# Side-chain swaps in a nanobody against a DUF2564 family protein

The target is a DUF2564 family protein from Bacillaceae, possibly a single domain of it: MYVLTNEENEVYTGYNDIQDLNMSIQSAQKIVGRATMSMDEEQLEGATQAVSEARSKLVDANANSTGFDNEFLQQSEKLLSQCEEQLNEAKQ

The starting nanobody, numbered sequentially along its chain, is: EVQLQASGGGLVQAGGSLRLSCAASRSISSFLDMGWYRQAPGKQRELVASISRGGFIYYPDSVKGRFAISRDNAENTVYLQMNSLKPEDTAVYYCNTADSDLRQFWGQGTQVTVSS

Predicted complex (target, then binder):
């Protein structure tokens, strides 16, 4: 955890949230990929939870963004939207 | 370029319920997400519920099981049903959304006060 390195810490504390978001998206991608290949009901439910958690972190990151990280947030949105679409289609 | 109007706050006794509404000035079907935040005096703003365009819902542990977010695309409105209210839920509640360009839009707050 990158916890407080200088007097501008509120922005840099949000930096740890950005790192956490990136890891959550990567985890969601893996979990969705496995669940959609297996079509196992328990794995699909776990994928739903992982996607929901990643989405909440993206929502917070967007709300706290100063515009400095817009390119990262746009890519994060694209990746997470793809996960959501794949999962919704699999659960039909 | 979207305007959000939050309403439905008020004074309620502990254990009571309130339903907040967030009406948008244009179609909400194009938004990536809709969220409810709250802020009490002297505290940081915190997310209390969110719902994505695809229907993925999140609550933090502090409100899970007591709050329910929903959206009505035909009415361009997002709701927050708050049950089993506690004095620590006292805050100004704000709704928020992001469009496909990640531009953020915030409603004006609505006060919720829970008396013991």
């Amino acid at each position: 955890m990158y916890v407080l390195t200088n007097e501008e810490n509120e922005v840099y504390t949000g930096y740890n949230d950005i790192q956490d978001l990136n890891m959550s998206i990567q985890s969601a991608q893996k979990i969705v990929g496995r669940a959609t290949m297996s079509m196992d009901e328990e794995q699909l439910e776990g994928a739903t939870q992982a996607v929901s958690e990643a989405r909440s972190k993206l929502v917070d990151a967007n709300a706290n963004s100063t515009g400095f990280d817009n390119e990262f947030l746009q890519q994060s949105e694209k990746l997470l939207s793809q996960c959501e679409e794949q999962l919704n289609e699999a659960k039909q | 370029e979207v305007q959000l109007q939050a309403s439905g706050g008020g004074l309620v006794q502990a254990g009571g319920s309130l339903r907040l509404s967030c009406a948008a000035s244009r179609s909400i079907s194009s938004f990536l997400d809709m969220g409810w935040y709250r802020q009490a005096p002297g505290k940081q703003r915190e997310l209390v519920a969110s719902i994505s365009r695809g229907g993925f819902i999140y609550y933090p542990d502090s409100v899970k099981g007591r709050f329910a977010i929903s959206r009505d695309n035909a009415e361009n409105t997002v709701y927050l049903q708050m049950n089993s209210l506690k004095p620590e839920d006292t805050a100004v509640y704000y709704c928020n959304t992001a469009d496909s360009d990640l531009r953020q839009f915030w409603g004006q707050g609505t006060q919720v006060t829970v008396s013991s």

Every structure and every effect on binding here is a computed estimate, and none has been measured.

## 1. F56W in CDR2

Note on F56W: predicted binding goes down sharply from the starting design, our first baseline. The binder's Phe56 rests against Thr48, Val51, Glu84, Leu87 and Asn88, a partly hydrophobic patch on the target's helices. With tryptophan there, the complex has no reliable modelled arrangement. A plausible reading is that the patch fits a phenyl ring closely and cannot take the larger indole. Phe56 stays.

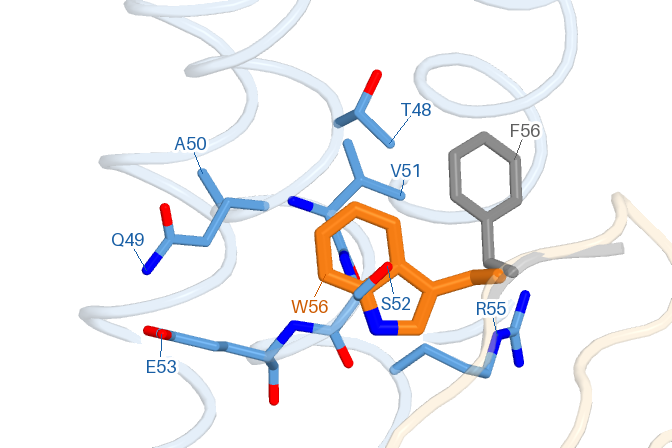
F56W laid onto the baseline's pose near target Thr48, Val51 and Ser52, with the old side chain gray, the new one orange and target residues blue. Only one of the repeated predictions is pictured each time, with dashes for its possible hydrogen bonds; the discussion ignores those that don't recur across predictions.

## 2. S100D in CDR3

With S100D, the predicted association of binder and target seems to hold. The binder's Ser100 only grazes target Gln74, and aspartate makes no lasting contact, although the binder's Gln104 gains a hydrogen bond to the backbone of target Asn62. A charge with no partner appears to matter little at this edge of the interface. The baseline is unchanged.

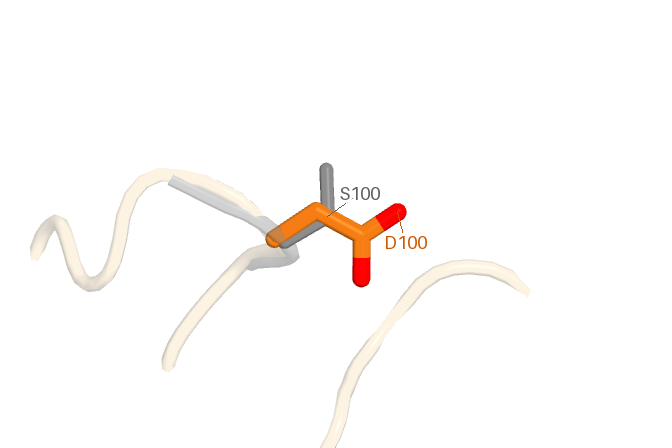
S100D in close-up, with no target residue near enough to be drawn.

## 3. F56Y in CDR2

The F56Y variant is predicted to bind much more weakly than the baseline. Tyrosine adds only a hydroxyl to the ring that lies against target Val51 and Leu87, yet the docking becomes uncertain. Tyrosine and tryptophan both bring extra bulk and a polar group, so the patch seems to prefer a compact, wholly nonpolar ring. We keep phenylalanine.

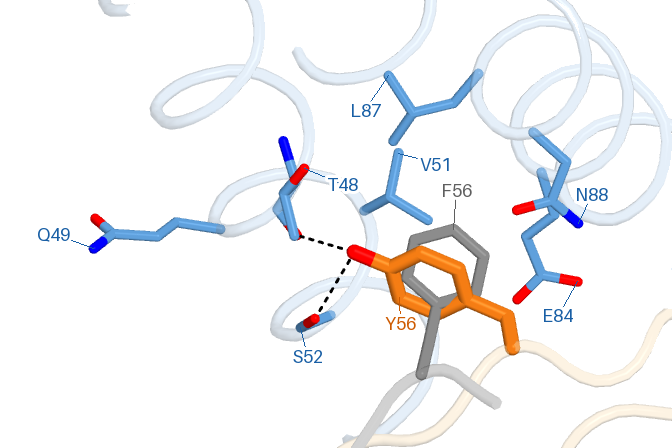
F56Y among target Thr48, Val51, Glu84, Leu87 and Asn88.

## 4. L32H in CDR1

Note on L32H: predicted binding goes down. The binder's Leu32 leans on target Glu77, whose side chain offers a short hydrocarbon stretch beneath its charge. Histidine could in principle hydrogen-bond to glutamate, but this candidate finds no dependable placement on the target. The flat, polar ring may be a poor substitute for leucine's nonpolar contact, and Leu32 remains.

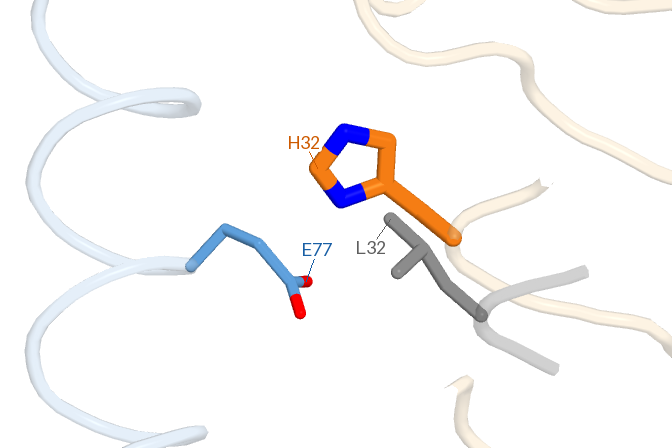
L32H beside target Glu77.

## 5. Q104N in CDR3

With Q104N, the predicted association seems to improve. The binder's Gln104 lies against target Asn62 and Ala63. Asparagine, one methylene shorter, gives up Ala63 but stays against Asn62 and hydrogen-bonds to its backbone. The binder's Leu102 also gains a hydrogen bond from its own backbone to Asn62.

The shorter amide probably lets the loop settle closer to this target residue. Q104N enters the baseline.

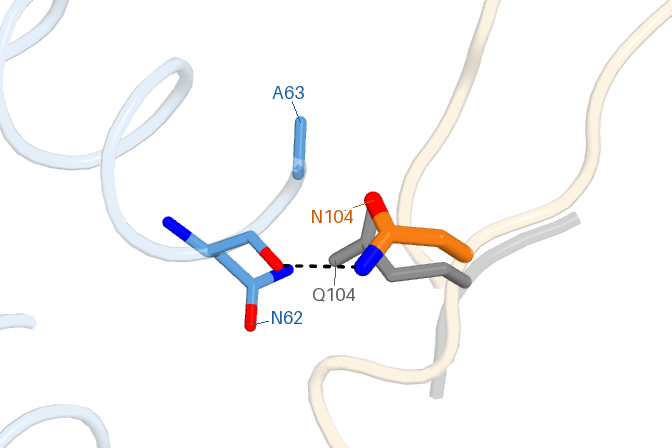
Q104N next to target Asn62 and Ala63.

## 6. Y58T in CDR2

The Y58T variant is predicted to show far weaker binding than the baseline. The binder's Tyr58 covers target Ser56, and with threonine no trustworthy complex emerges. A small residue on a helix leaves room for a broad ring to lie over it, and threonine is likely too short to provide that cover. The swap is dropped.

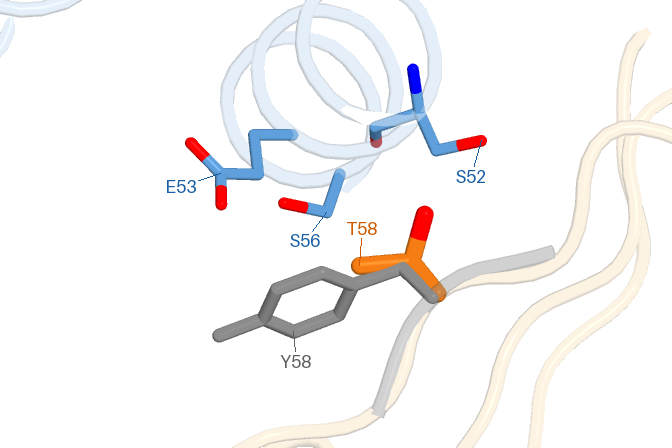
Y58T laid onto the baseline's pose, near target Ser52, Glu53 and Ser56.

## 7. Y58W in CDR2

Note on Y58W: predicted binding goes up. Where tyrosine lies on target Ser56, tryptophan spreads over target Ser52 and Glu53 as well, about a helical turn away. The binder's framework residue Leu47 also picks up contact with target Val59.

Taken with threonine, this suggests that position 58 rewards broad aromatic surface, even though the same indole fares poorly at position 56. The baseline now carries Q104N and Y58W.

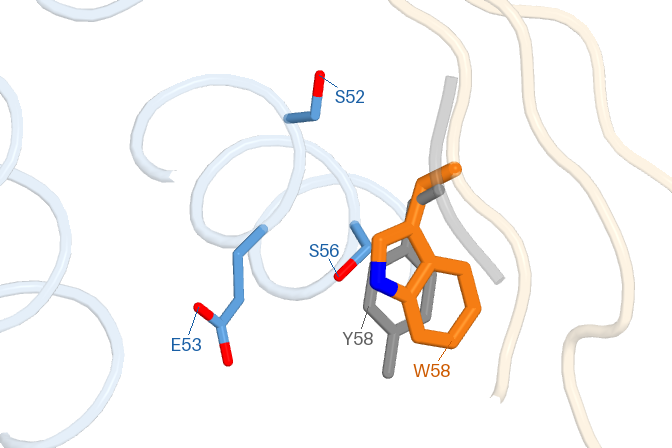
Y58W against target Ser52, Glu53 and Ser56.

## 8. L32G in CDR1

With L32G, the modelled association seems to deteriorate. Glycine has no side chain to replace leucine's contact with target Glu77, and a new contact between the binder's Asp33 and target Arg55 does not make up the difference. Since histidine also falls short, leucine's nonpolar bulk appears useful here, and we retain it.

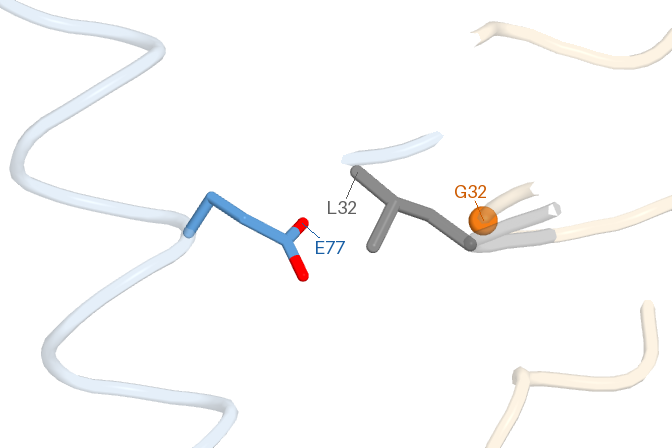
L32G near target Glu77.

## 9. D101L in CDR3

The D101L variant is expected to bind much more weakly than the baseline. In the current baseline, the binder's Asp101 only brushes target Gln74, while leucine makes glancing contact with Asn70 and Gln74. So small a change in contacts does not explain so large a loss. Aspartate may help shape the loop, or leucine may be poorly suited to these polar surroundings. Asp101 stays.

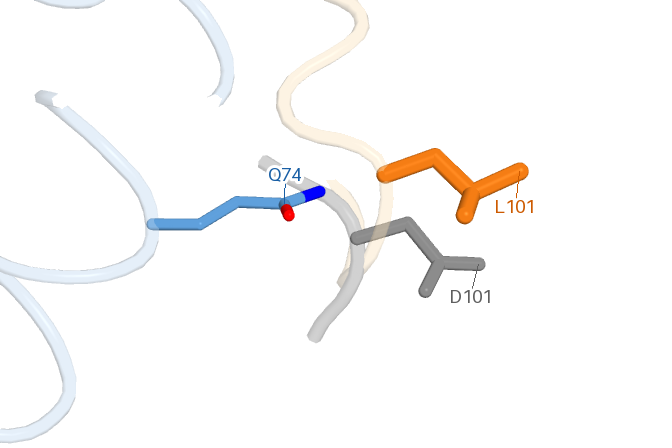
D101L near target Gln74.

## 10. D101T in CDR3

Note on D101T: predicted binding goes down. Threonine skims target Gln74 just as aspartate does, so again the contacts offer no explanation. A small polar replacement costs less than leucine, but both remove the carboxylate, which may have an indirect role in holding CDR3 in shape. The baseline keeps aspartate.

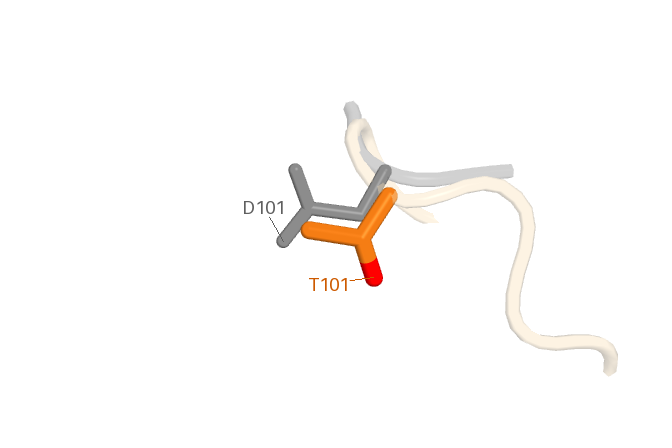
D101T in close-up, with no target residue within drawing range.

## 11. I57Y in CDR2

With I57Y, the predicted association seems to deteriorate badly. The binder's Ile57 has only marginal contact with target Ser52, yet tyrosine leaves the binding arrangement unresolved. Little direct contact is at stake, so the cause may lie within the binder, where a large ring could disturb the neighboring Phe56 and Trp58. The swap is not kept.

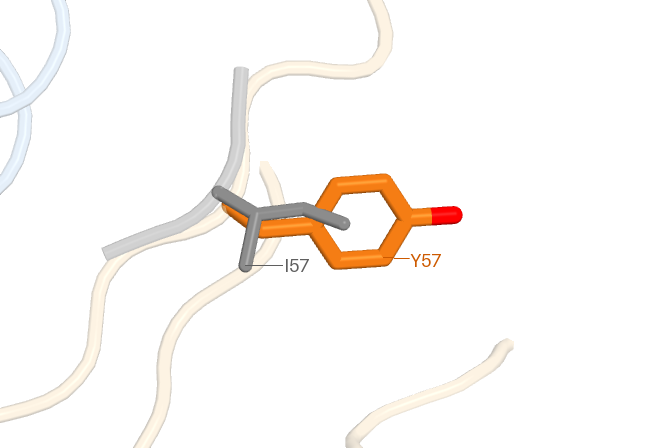
I57Y in close-up, without any target residue close enough to show.

## 12. L102S in CDR3

The L102S variant is expected to show far weaker binding than the baseline. The binder's Leu102 nestles among target Asn62, Leu73, Gln74 and Glu77, and its backbone hydrogen-bonds to Asn62. With serine, the nanobody has no convincing position on the target.

Serine could still offer the backbone bond, but it cannot fill the space beside target Leu73. Leucine therefore looks like a hydrophobic anchor for CDR3, and it stays.

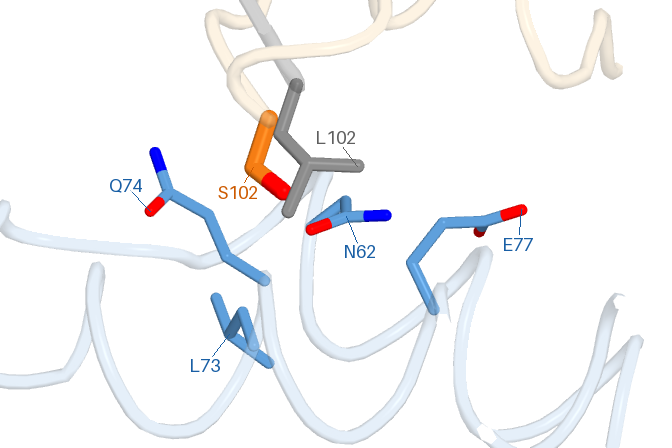
L102S among target Asn62, Leu73, Gln74 and Glu77.

## 13. S52G in CDR2

Note on S52G: predicted binding goes down. The binder's Ser52 sits against target Arg55 and hydrogen-bonds to target Glu84. Glycine loses that bond and hardly reaches Arg55. The backbone hydrogen bond from the binder's Gly54 to target Asn88 also disappears, although Phe56 gains contact with the target's own Ser52.

The small hydroxyl seems both to engage the target and to steady the loop. We keep serine.

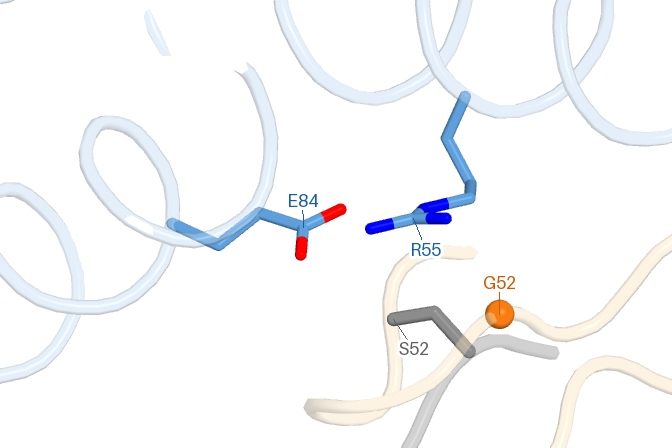
S52G near target Arg55 and Glu84.

## 14. I57V in CDR2

With I57V, the modelled association seems to deteriorate. Isoleucine barely reaches target Ser52, whereas valine makes a backbone hydrogen bond to it, so the contacts do not account for the decline. With both a larger and a smaller residue doing worse, isoleucine may simply fit the binder's own structure best. An added hydrogen bond does not guarantee a better candidate, and Ile57 remains.

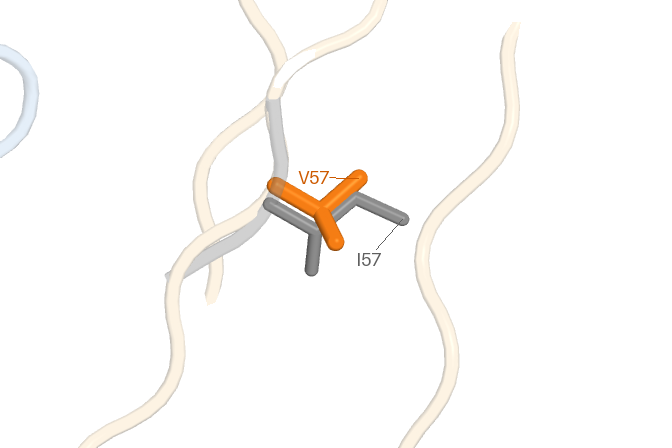
I57V in close-up, with no target residue near enough to appear.

## 15. S52R in CDR2

The S52R variant is predicted to bind far more weakly than the baseline. Arginine might be expected to pair with target Glu84, serine's hydrogen-bond partner, but no credible complex forms. The binder's Ser52 also lies against target Arg55, so a long cation here probably meets both crowding and repulsion. Together with glycine, this points to a small polar side chain, and serine stays.

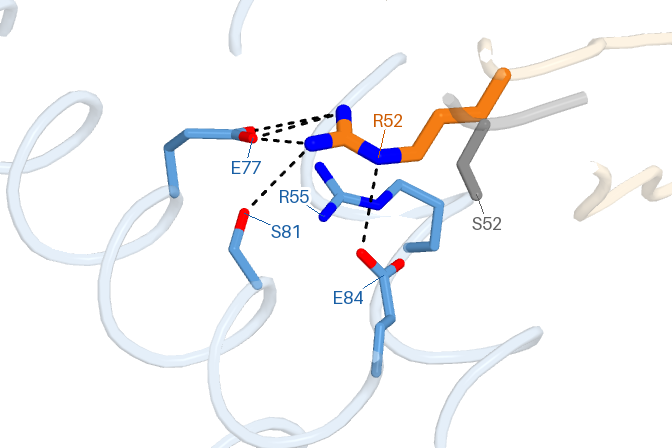
S52R with target Arg55, Glu77, Ser81 and Glu84.

## 16. D33Y in CDR1

Note on D33Y: predicted binding goes up by a large margin. The binder's Asp33 lies against target Val59, placing a charge next to a hydrophobic side chain. Tyrosine keeps that contact and adds a hydrogen bond to target Asn62.

Both parts of tyrosine seem useful: the ring is a better partner for valine, and the hydroxyl gives it a polar tip with longer reach. D33Y joins Q104N and Y58W in the baseline.

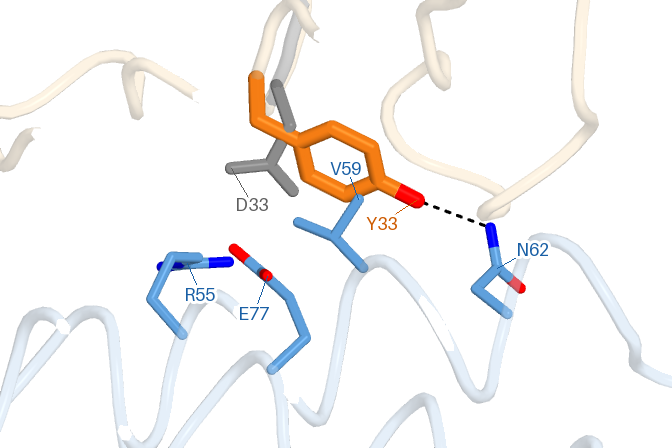
D33Y with target Arg55, Val59, Asn62 and Glu77.

## 17. G54M in CDR2

With G54M, the predicted association seems to hold. The binder's Gly54 hydrogen-bonds through its backbone to target Asn88. Methionine preserves that bond and lays its side chain along target Glu84 and Glu85. Resting a flexible nonpolar chain on charged residues probably earns little, so the position has room but offers no clear gain. The baseline keeps glycine.

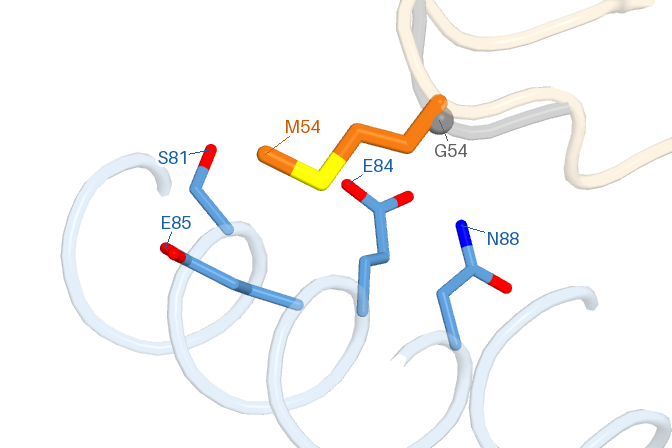
G54M beside target Ser81, Glu84, Glu85 and Asn88.

## 18. S50R in CDR2

The S50R variant is predicted to show much weaker binding than the baseline. The binder's Ser50 only lightly touches target Ser56 and Val59. Arginine forms salt bridges with target Glu77 and Glu84, but it also presses against the like-charged Arg55, and the nanobody shifts on the target.

The binder's Tyr33 leaves Val59 and Asn62 for Glu77, which Leu32 no longer contacts. New hydrogen bonds run from the binder's Gln44 and Trp58 to the backbones of target Ala63 and Ser52, respectively. These gains apparently cannot repay the repulsion and the displaced CDR1 contacts, so Ser50 stays.

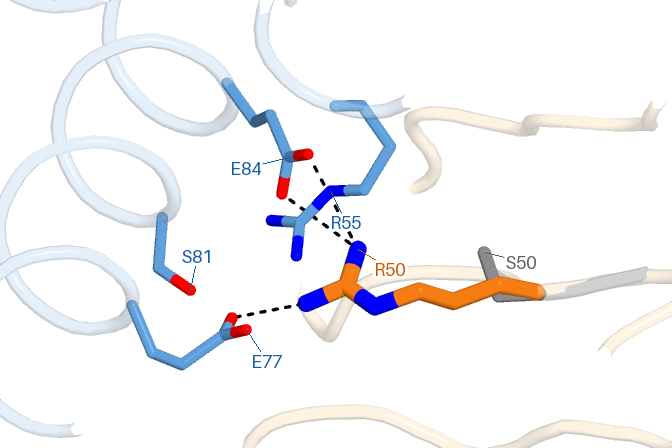
S50R with the old binder laid onto the new pose, showing target Arg55, Glu77, Ser81 and Glu84.

## The resulting design

The best design overall carries D33Y, Y58W and Q104N. It is predicted to bind far better than the starting nanobody, and its interface is modelled with confidence.

Its sequence is: EVQLQASGGGLVQAGGSLRLSCAASRSISSFLYMGWYRQAPGKQRELVASISRGGFIWYPDSVKGRFAISRDNAENTVYLQMNSLKPEDTAVYYCNTADSDLRNFWGQGTQVTVSS

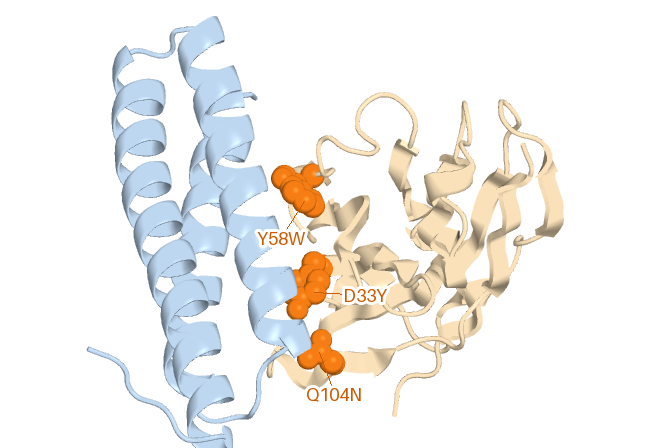
The whole final complex, with the target pale blue, the binder pale orange and the side chains that differ from the start as orange spheres.

## What this target wants from a binder

The predictions favor nonpolar anchors matched in size to the target's helical surface. The binder's Phe56 suits the patch around target Val51 and Leu87, and Leu102 fills the space beside target Leu73. Position 58 benefits from a broad tryptophan over target Ser52, Glu53 and Ser56, while position 32 does best with leucine against target Glu77.

They also favor well-placed polar groups, especially around target Asn62, which hydrogen-bonds with the binder's Tyr33, Asn104 and Leu102 backbone. Tyr33 covers target Val59 at the same time. The binder's small Ser52 bonds to target Glu84, and its Gly54 backbone to Asn88. In the framework, Tyr37 bonds to target Asp60, while Leu47 and Trp106 add nonpolar contact, though these positions are untested.

The predictions argue against larger or more polar rings at binder position 56, small side chains at 32, 58 and 102, and arginine at 50 or 52 near target Arg55. Ile57 and Asp101 are best left alone despite their modest contacts, whereas positions 54 and 100 accept the swaps tried without a predicted benefit.